# Side-chain requirements of a nanobody interface with a Photobacterium DUF4426 protein

The target was a DUF4426 domain-containing protein from an unclassified Photobacterium, represented by this sequence: MKQLLVALIVLCSMSFPVSAEQLKNIGELEVHYSTFPSTFLTPDVAKTYRIQRSRYSALINVTVLDTSAEGKPAVAALVKGTARNLIGNQKDLNFREIREGDAIYYIAELTHANEERFRFNIDVSRQSTNGNIQFEQTYFSE

The starting binder was a 114-residue nanobody (VHH): DVQLQESGGGLVQAGGSLRLSCAASGSLDSMLAVGWWRQAPGKEREFVARIVLQVLTTLADSVKGRFTISIDSAENTLALQMNRLKPEDTAVYYCFASLDREYWGQGTQVTVSS

Co-folded model of the target and the binder:
């Protein structure tokens, strides 16, 4: 019963303002990105990585995979970006690298107001390969 | 210190399904990562699936679309639902959790017959 309820809750939670993971190919790199509320982290994990849990804060994740190598391993990359709201205010995204085994995640914090919409502009580069990701997301603080 | 114990392994026909479960003595929600690895006879241990930061789910390409990983926070268990099993899925499956160090279960055997 509880496993079925968890599965149903996960399926229903797809209607919450959590961005589905997106993928973009940039040369030999397969770049995955997503965004979710900072309150999805438990207090222990947030404390370990010095992330503020707040209904006014979201996380942006970028992961870079090398499709030219067997198994599409995660690789380190330079990840830089900005978020610009509809009024034209721009925030720099400070991506931090989090490693777990052979996995590499780039996580940035973004503070937001309720119903605030941002346009993202994120550059990803590794060696001679460079590319750009653009997307929009509206955040809710409820 | 966290102890992990797998269950749900067994023998199944190709095309069938199994659900593995991992019980933990410490909170799985406090871990950076939780997941499943497997080791076939004579092969190195390989990644199957993991959840990082409670929300970042990754599956190995060989199991995408067939396997699903989930945490039951209330029961403090990690599950691996395995559908459309193939003989090459035959292996010992290990539960894994990490924060500042790695914790591993003792493994459960999954055998898929053709």
């Amino acid at each position: 019963m509880k496993q079925l309820l968890v599965a149903l809750i996960v399926l229903c939670s797809m209607s919450f303002p959590v961005s589905a993971e997106q993928l973009k190919n940039i040369g030999e790199l397969e770049v995955h990105y997503s965004t979710f509320p900072s309150t999805f982290l438990t207090p222990d994990v947030a404390k370990t990585y010095r992330i503020q849990r707040s209904r006014y804060s979201a996380l942006i994740n970028v992961t870079v995979l090398d499709t030219s190598a067997e198994g599409k391993p995660a690789v380190a990359a330079l990840v830089k970006g900005t978020a610009r709201n509809l009024i034209g205010n721009q925030k720099d995204l400070n991506f931090r690298e989090i490693r777990e085994g052979d996995a590499i995640y780039y996580i940035a914090e973004l503070t937001h107001a309720n119903e605030e919409r941002f346009r993202f502009n994120i550059d990803v580069s590794r060696q001679s390969t460079n590319g750009n990701i653009q997307f929009e997301q509206t955040y809710f603080s409820e | 210190d966290v102890q992990l114990q797998e269950s749900g392994g067994g023998l199944v026909q190709a095309g069938g399904s199994l659900r593995l479960s991992c019980a933990a003595s410490g909170s799985l929600d406090s871990m950076l990562a939780v997941g499943w690895w497997r080791q076939a006879p004579g092969k190195e241990r390989e990644f199957v699936a993991r959840i990082v930061l409670q929300v970042l789910t990754t599956l190995a390409d060989s199991v995408k679309g067939r396997f699903t990983i989930s945490i039951d926070s209330a029961e403090n268990t990690l599950a691996l639902q395995m559908n459309r099993l193939k003989p090459e899925d035959t292996a010992v499956y290990y539960c894994f959790a990490s924060l500042d160090r790695e914790y591993w279960g003792q493994g459960t055997q999954v055998t898929v017959s053709s």

Residues are numbered sequentially along each chain, not by an antibody scheme. All structures and changes in binding came from computation, not from experiment.

The target's site combined strand residues, including Phe36, Leu59, Asn61, Ile98, Glu100, Tyr105 and Ile107, with a stretch of helix and loop from Phe40 to Ile51. In the starting model, the binder's CDR2 lay against the target's Phe36, Phe40, Leu41, Tyr105 and Ile107, while CDR1 met Thr42, Asp44, Tyr49 and Glu100. The binder's Arg50 and Ser98 also engaged the target's Glu100, and its framework Asp61 formed a salt bridge with the target's Lys72. Each step applied one or more replacements to the best design so far, called the incumbent.

## CDR2 and the target's aromatic residues

In step 1, incorporating Ser30→Phe in CDR1 and Gln54→Glu in CDR2 was predicted to reduce affinity sharply. Ser30 had hydrogen-bonded to the target's Asp44, and Gln54 to the backbone of the target's Thr42. The variant could not be placed reliably and was dropped. Phenylalanine lacks serine's hydroxyl, and glutamate lacks glutamine's donor group, so either replacement could have broken a polar contact.

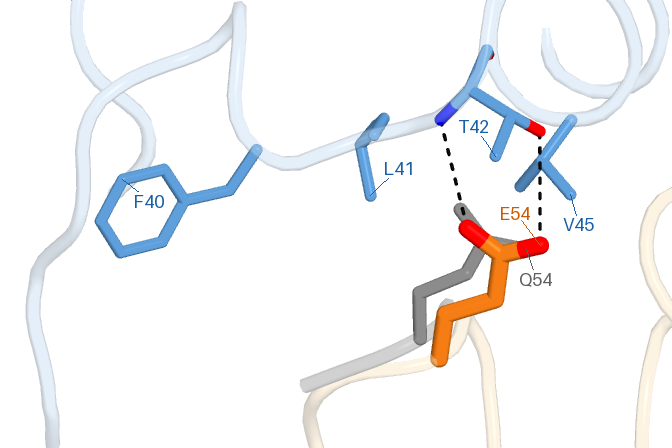
Gln54→Glu, with the old side chain in gray, the new one in orange, and the target's Phe40, Leu41, Thr42 and Val45 in blue. Dashes in these pictures mark polar contacts in a single prediction; the discussion ignores those that don't recur across predictions.

Val55→Tyr, in step 2, was computed to be highly unfavorable for binding. This CDR2 valine had rested against the target's Phe36 and Phe40, and with tyrosine no dependable complex emerged. The space beside those rings may suit a compact aliphatic group better than a long phenol. The starting design was kept.

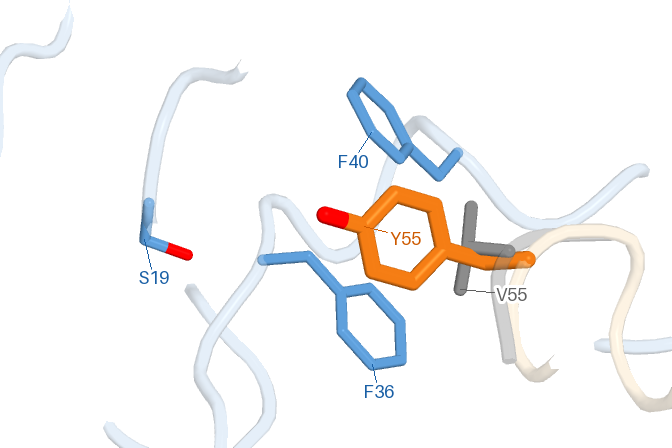
Val55→Tyr beside the target's Ser19, Phe36 and Phe40.

For Val52→Trp in step 3, the prediction was much worse binding. Val52, also in CDR2, had contacted the target's Tyr105. The variant had no well-defined binding mode and was set aside, its bulky indole perhaps being more than the position could accommodate.

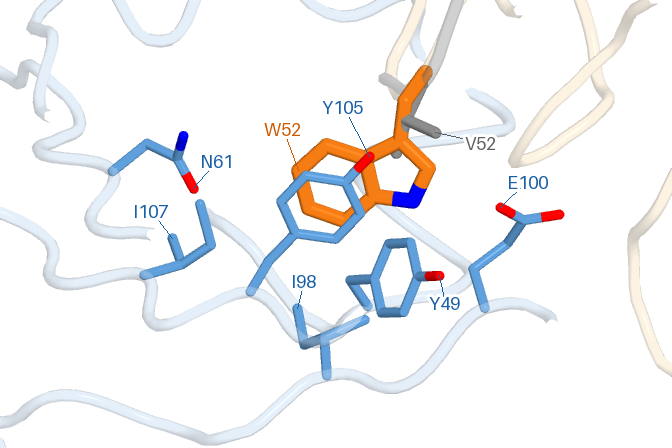
Val52→Trp among the target's Tyr49, Ile98, Glu100, Tyr105 and Ile107.

Judged against the incumbent, the Val52→Phe variant of step 4 had a firmer predicted hold on the target. Phenylalanine kept the contact with the target's Tyr105 and reached its Ile98 as well. A single ring apparently filled space that valine left empty, without tryptophan's excess bulk. The gain came even though the binder's Leu53 lost touch with the target's Ile107 and the binder's Glu102 approached the like-charged target Glu100. This variant became the incumbent.

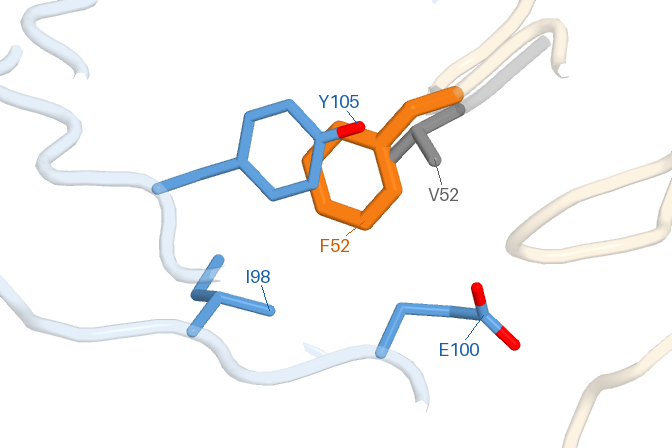
Val52→Phe with the target's Ile98, Glu100 and Tyr105.

With Leu56→Gln in step 5, the binder's affinity was expected to fall steeply. Leu56 of CDR2 had sat against the target's Phe36, Asn61 and Tyr105, whereas the glutamine variant gave no trustworthy arrangement. A polar amide is probably a poor substitute for hydrocarbon beside these aromatic rings, and leucine stayed.

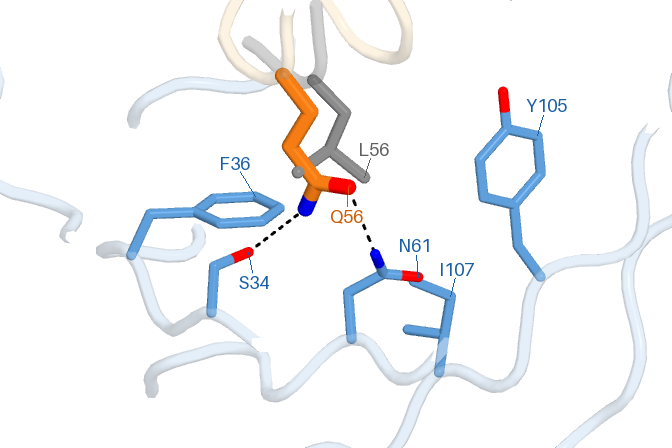
Leu56→Gln near the target's Phe36, Asn61 and Tyr105.

In step 6, incorporating Asp29→Asn, Phe52→Val and Val55→Leu was predicted to lower affinity greatly, and the incumbent stood. Asp29 in CDR1 had bonded to the target's Thr42 through its backbone, which asparagine could in principle also do. The reversion removed the ring that reached the target's Ile98, and leucine lengthened the side chain facing the target's Phe36 and Phe40. No reliable complex was obtained, and the effects could not be separated.

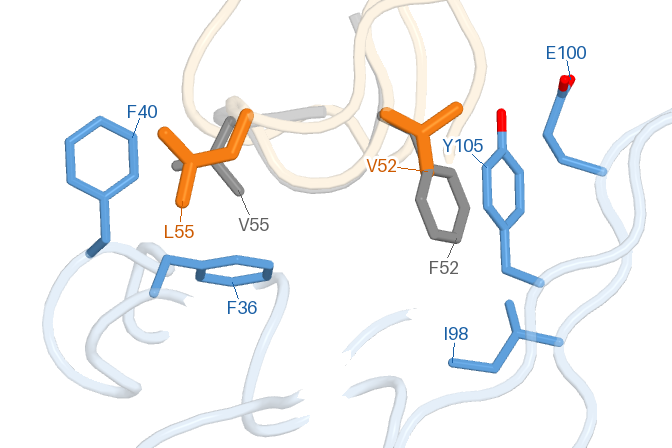
Val55→Leu and Phe52→Val with the target's Phe36, Phe40, Ile98, Glu100 and Tyr105.

## The surface from the target's Glu100 to its Leu41

Phe96→Lys, in step 7, was computed to be highly favorable for binding. At the base of CDR3, phenylalanine had only grazed the target's Glu100. Lysine formed a salt bridge with that carboxylate, and the binder's Ser98 settled against the same residue. Because the replacement was made alone, the gain belonged to it, most plausibly through placing a flexible, positively charged side chain beside an acid. Lys96 was carried forward.

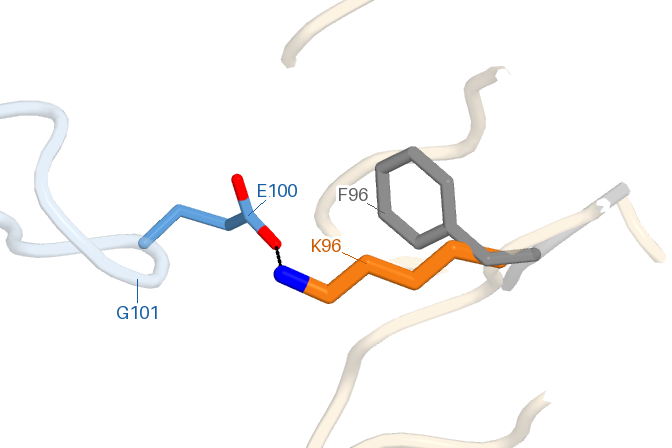
Phe96→Lys beside the target's Glu100 and Gly101.

For Leu53→Phe with Gln54→Asn in step 8, the prediction was better binding. In the incumbent, Leu53 had contacted only the target's Leu41. Phenylalanine retained that contact and extended to the target's Val45, Tyr49, Ile51, Leu59, Ile98 and Ile107, apparently filling a hydrophobic pocket between helix and strands. Asn54 lay against the target's Thr42, as glutamine had. The contacts pointed to the ring as the main contributor, although neither replacement was tested alone. Both entered the incumbent.

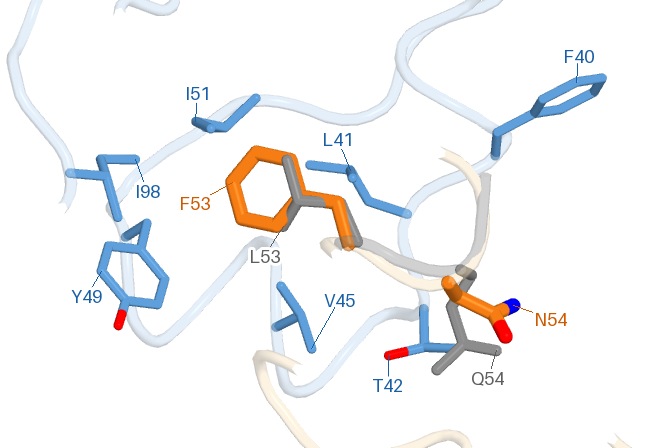
Leu53→Phe and Gln54→Asn with the target's Leu41, Thr42, Val45, Tyr49, Ile51 and Ile98.

Step 9 combined Ala33→Pro, Phe53→Leu and Leu99→Phe, and the modelled hold was far looser than the incumbent's. Ala33 in CDR1 had touched the target's Glu100, Phe53 had occupied the pocket, and Leu99 in CDR3 had skimmed the target's Tyr49. The variant could not be positioned with confidence and was discarded. Underfilling the pocket was one possible cause, but proline's backbone constraint or the added CDR3 bulk may also have mattered.

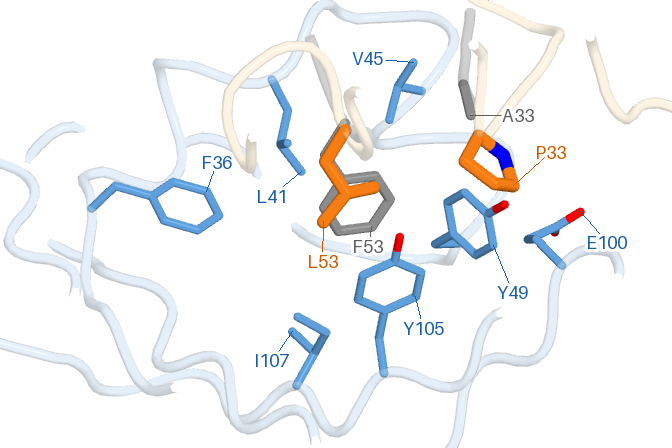
Phe53→Leu and Ala33→Pro amid the target's Phe36, Leu41, Val45, Tyr49 and Glu100.

With Asp29→Ser, Val55→Phe and Glu102→Arg in step 10, affinity was expected to drop substantially. Position 29 lost its backbone hydrogen bond to the target's Thr42. Phe55 still met the target's Phe36 and Phe40, but the binder's Phe53 exchanged its contacts with the target's Tyr49 and Ile51 for contact with Phe36, suggesting that a larger neighbor had shifted it in the pocket. Arg102 in CDR3 removed the like-charge pairing with the target's Glu100 but found no consistent partner. None of these replacements was kept.

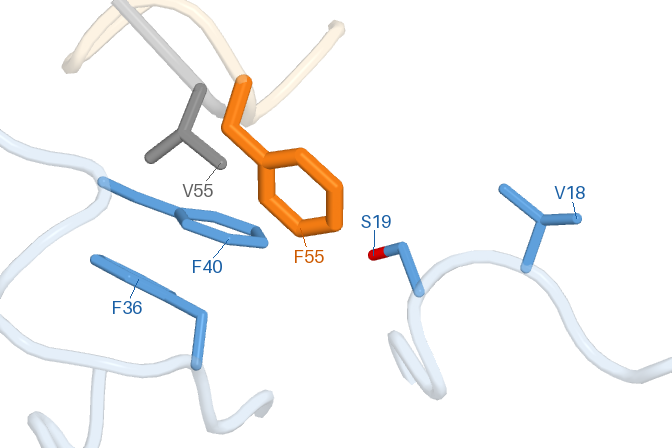
Val55→Phe beside the target's Val18, Ser19, Phe36 and Phe40.

## CDR1 and the helix bearing the target's Tyr49

In step 11, incorporating Leu32→Trp and Thr57→Ile was predicted to weaken binding severely. Leu32 in CDR1 had spanned the target's Tyr49, Ile98 and Glu100, whereas tryptophan lay only on the helix, against Thr48 and Tyr49. In CDR2, position 57 gave up a marginal contact with the target's Glu21. The binder's Phe53 also parted from the target's Leu59, and its Ser98 no longer nestled against the target's Glu100. The indole may therefore have disturbed the seating of the other loops. The incumbent was unchanged.

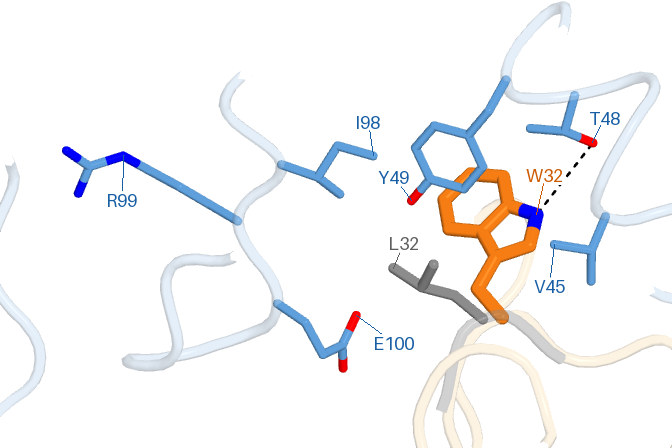
Leu32→Trp with the target's Thr48, Tyr49, Ile98 and Glu100.

The combination of Leu32→Tyr, Phe52→Asp and Phe53→Leu in step 12 was computed to be strongly unfavorable. It enlarged the residue facing the target's Tyr49, shrank the one in the pocket, and put a carboxylate where a ring had met the target's Ile98, Glu100 and Tyr105. Charge repulsion and lost hydrophobic contact were both plausible, but there was no credible model of the complex in which to check them. The variant was rejected.

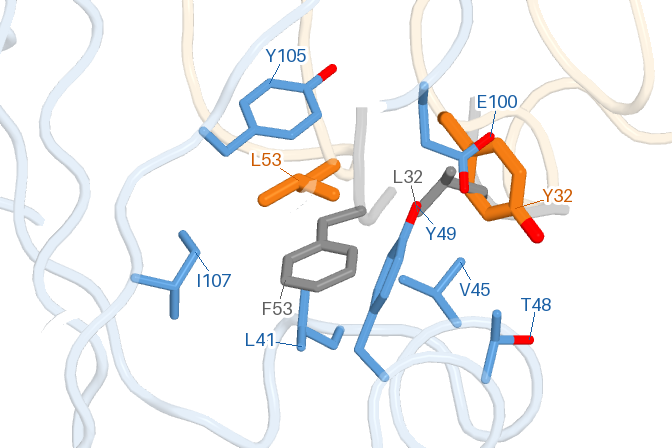
Phe53→Leu and Leu32→Tyr near the target's Leu41, Val45, Thr48, Tyr49 and Glu100.

For Asp29→Gln, Met31→Phe and Leu32→Ala in step 13, the prediction was improved binding. Within CDR1, Gln29 preserved the backbone bond to the target's Thr42, Phe31 brushed the target's Val45 as lightly as methionine had, and Ala32 kept the target's Tyr49 while releasing Ile98 and Glu100.

The new contacts arose in CDR2, where Arg50 lay against the target's Glu100, Phe53 reached the target's Phe36, and Asn54 hydrogen-bonded to the backbone of the target's Phe40. In exchange, the binder's Ser30 and Arg50 lost hydrogen bonds to the target's Asp44 and Tyr105, respectively, and its Ser98 fitted less closely against Glu100. A smaller residue 32 may have let CDR2 settle, or removing Asp29 may have eased repulsion from the target's acidic groups, but neither effect was isolated. All three replacements were carried forward.

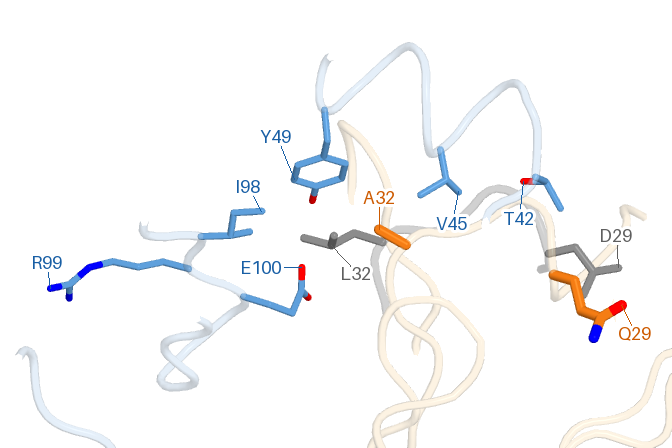
Leu32→Ala and Asp29→Gln with the target's Thr42, Val45, Tyr49, Ile98 and Glu100.

Judged against this incumbent, the step 14 variant with Phe31→Leu and Ala33→Asn had a looser predicted hold. Position 31 remained on the fringe of the target's Val45, while asparagine made only glancing contact with the target's Glu100, against which alanine had fitted closely. That glutamate also lost its salt bridge to the binder's Lys96 and its packing with Arg50, and the binder's Asp61 left the target's Gly71. The larger residue 33 may have disrupted the arrangement around the acid. The pair was not adopted.

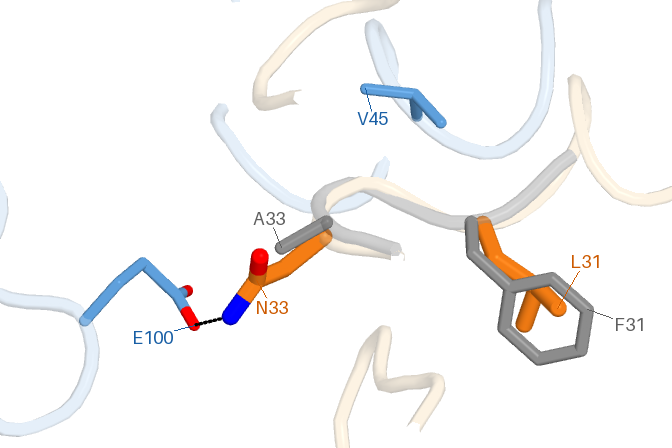
Ala33→Asn and Phe31→Leu beside the target's Val45 and Glu100.

## The CDR2 tip and the hydrophobic pocket

With Ala33→His, Phe53→Ile and Val55→Met in step 15, affinity was expected to fall markedly. His33 still touched the target's Glu100, and Met55 its Phe36 and Phe40. Ile53, however, reached only the target's Phe36 and Leu41, abandoning the rest of the pocket. The binder's Arg50 and Phe52 drew away from Glu100, and its Asn54 lost the bond to the target's backbone. New contacts from the binder's Ala32, Arg50 and Phe52 to the target's Val45, Ala103 and Tyr49, respectively, evidently did not compensate. The underfilled pocket seemed the likeliest cause, and the incumbent remained.

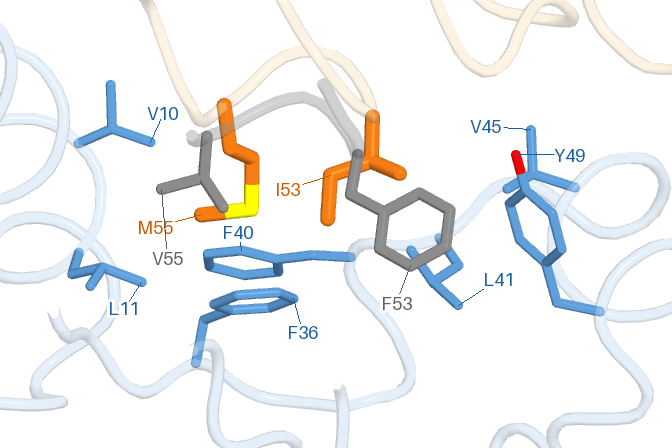
Phe53→Ile and Val55→Met with the target's Phe36, Phe40, Leu41, Val45 and Tyr49.

In step 16, incorporating Phe53→Ser and Val55→Trp was predicted to reduce affinity heavily. A small polar residue replaced the ring in the pocket, and a large indole replaced the valine beside the target's Phe36 and Phe40. No convincing complex resulted, which could reflect a cavity at one position, crowding at the other, or both. The variant was dropped.

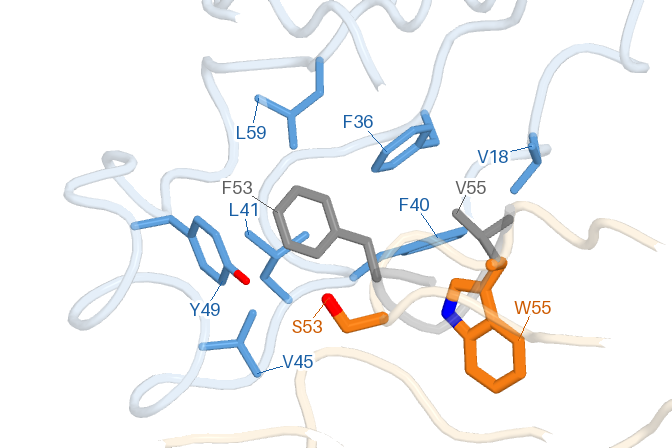
Phe53→Ser and Val55→Trp, laid onto the earlier design's pose, with the target's Phe36, Phe40, Leu41, Val45, Tyr49 and Leu59.

## The interface as a whole

The best design was that of step 13, which was predicted to bind far better than the starting nanobody and had a confidently modelled interface. It carried Asp29→Gln, Met31→Phe, Leu32→Ala, Val52→Phe, Leu53→Phe, Gln54→Asn and Phe96→Lys.

Its sequence was: DVQLQESGGGLVQAGGSLRLSCAASGSLQSFAAVGWWRQAPGKEREFVARIFFNVLTTLADSVKGRFTISIDSAENTLALQMNRLKPEDTAVYYCKASLDREYWGQGTQVTVSS

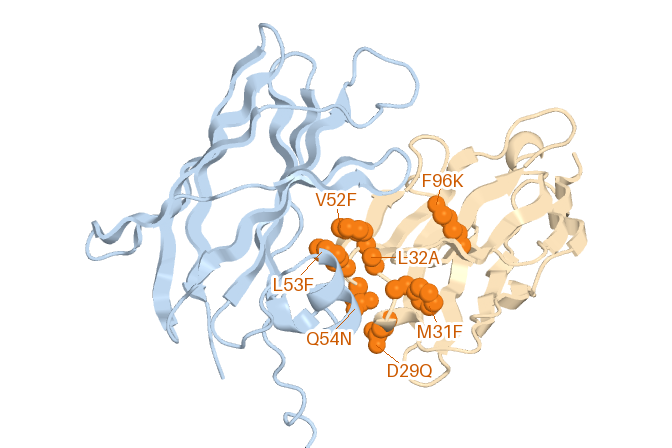
The whole final complex, with the target in pale blue, the binder in pale orange, and side chains that differ from the start as orange spheres.

The predictions favored a hydrophobic CDR2 with side chains closely matched in size to the site. Phe53 occupied the pocket lined by the target's Leu41, Val45, Tyr49 and neighboring strand residues. At position 52, beside the target's Tyr105, phenylalanine outperformed both valine and tryptophan. A compact Val55 and a nonpolar Leu56 covered the surface around the target's Phe36.

They also favored positive charge at the target's Glu100, where the binder's Lys96 formed a salt bridge, accompanied by Arg50, a hydrogen bond from Ser98 and a small Ala33. Along the target's helix and loop, the binder's Ala32 and Leu99 supplied nonpolar contact, and Gln29 and Asn54 made hydrogen bonds involving backbone atoms. Framework Asp61 remained paired with the target's Lys72.

The clearest choices to avoid in the binder, each disfavored on its own, were tryptophan at 52, tyrosine at 55 and glutamine at 56. On the weaker evidence of combined replacements, the predictions also argued against other large residues at 55, anything smaller than phenylalanine at 53, aromatic residues at 32, departures from alanine at 33, and acidic side chains at 52 or 54.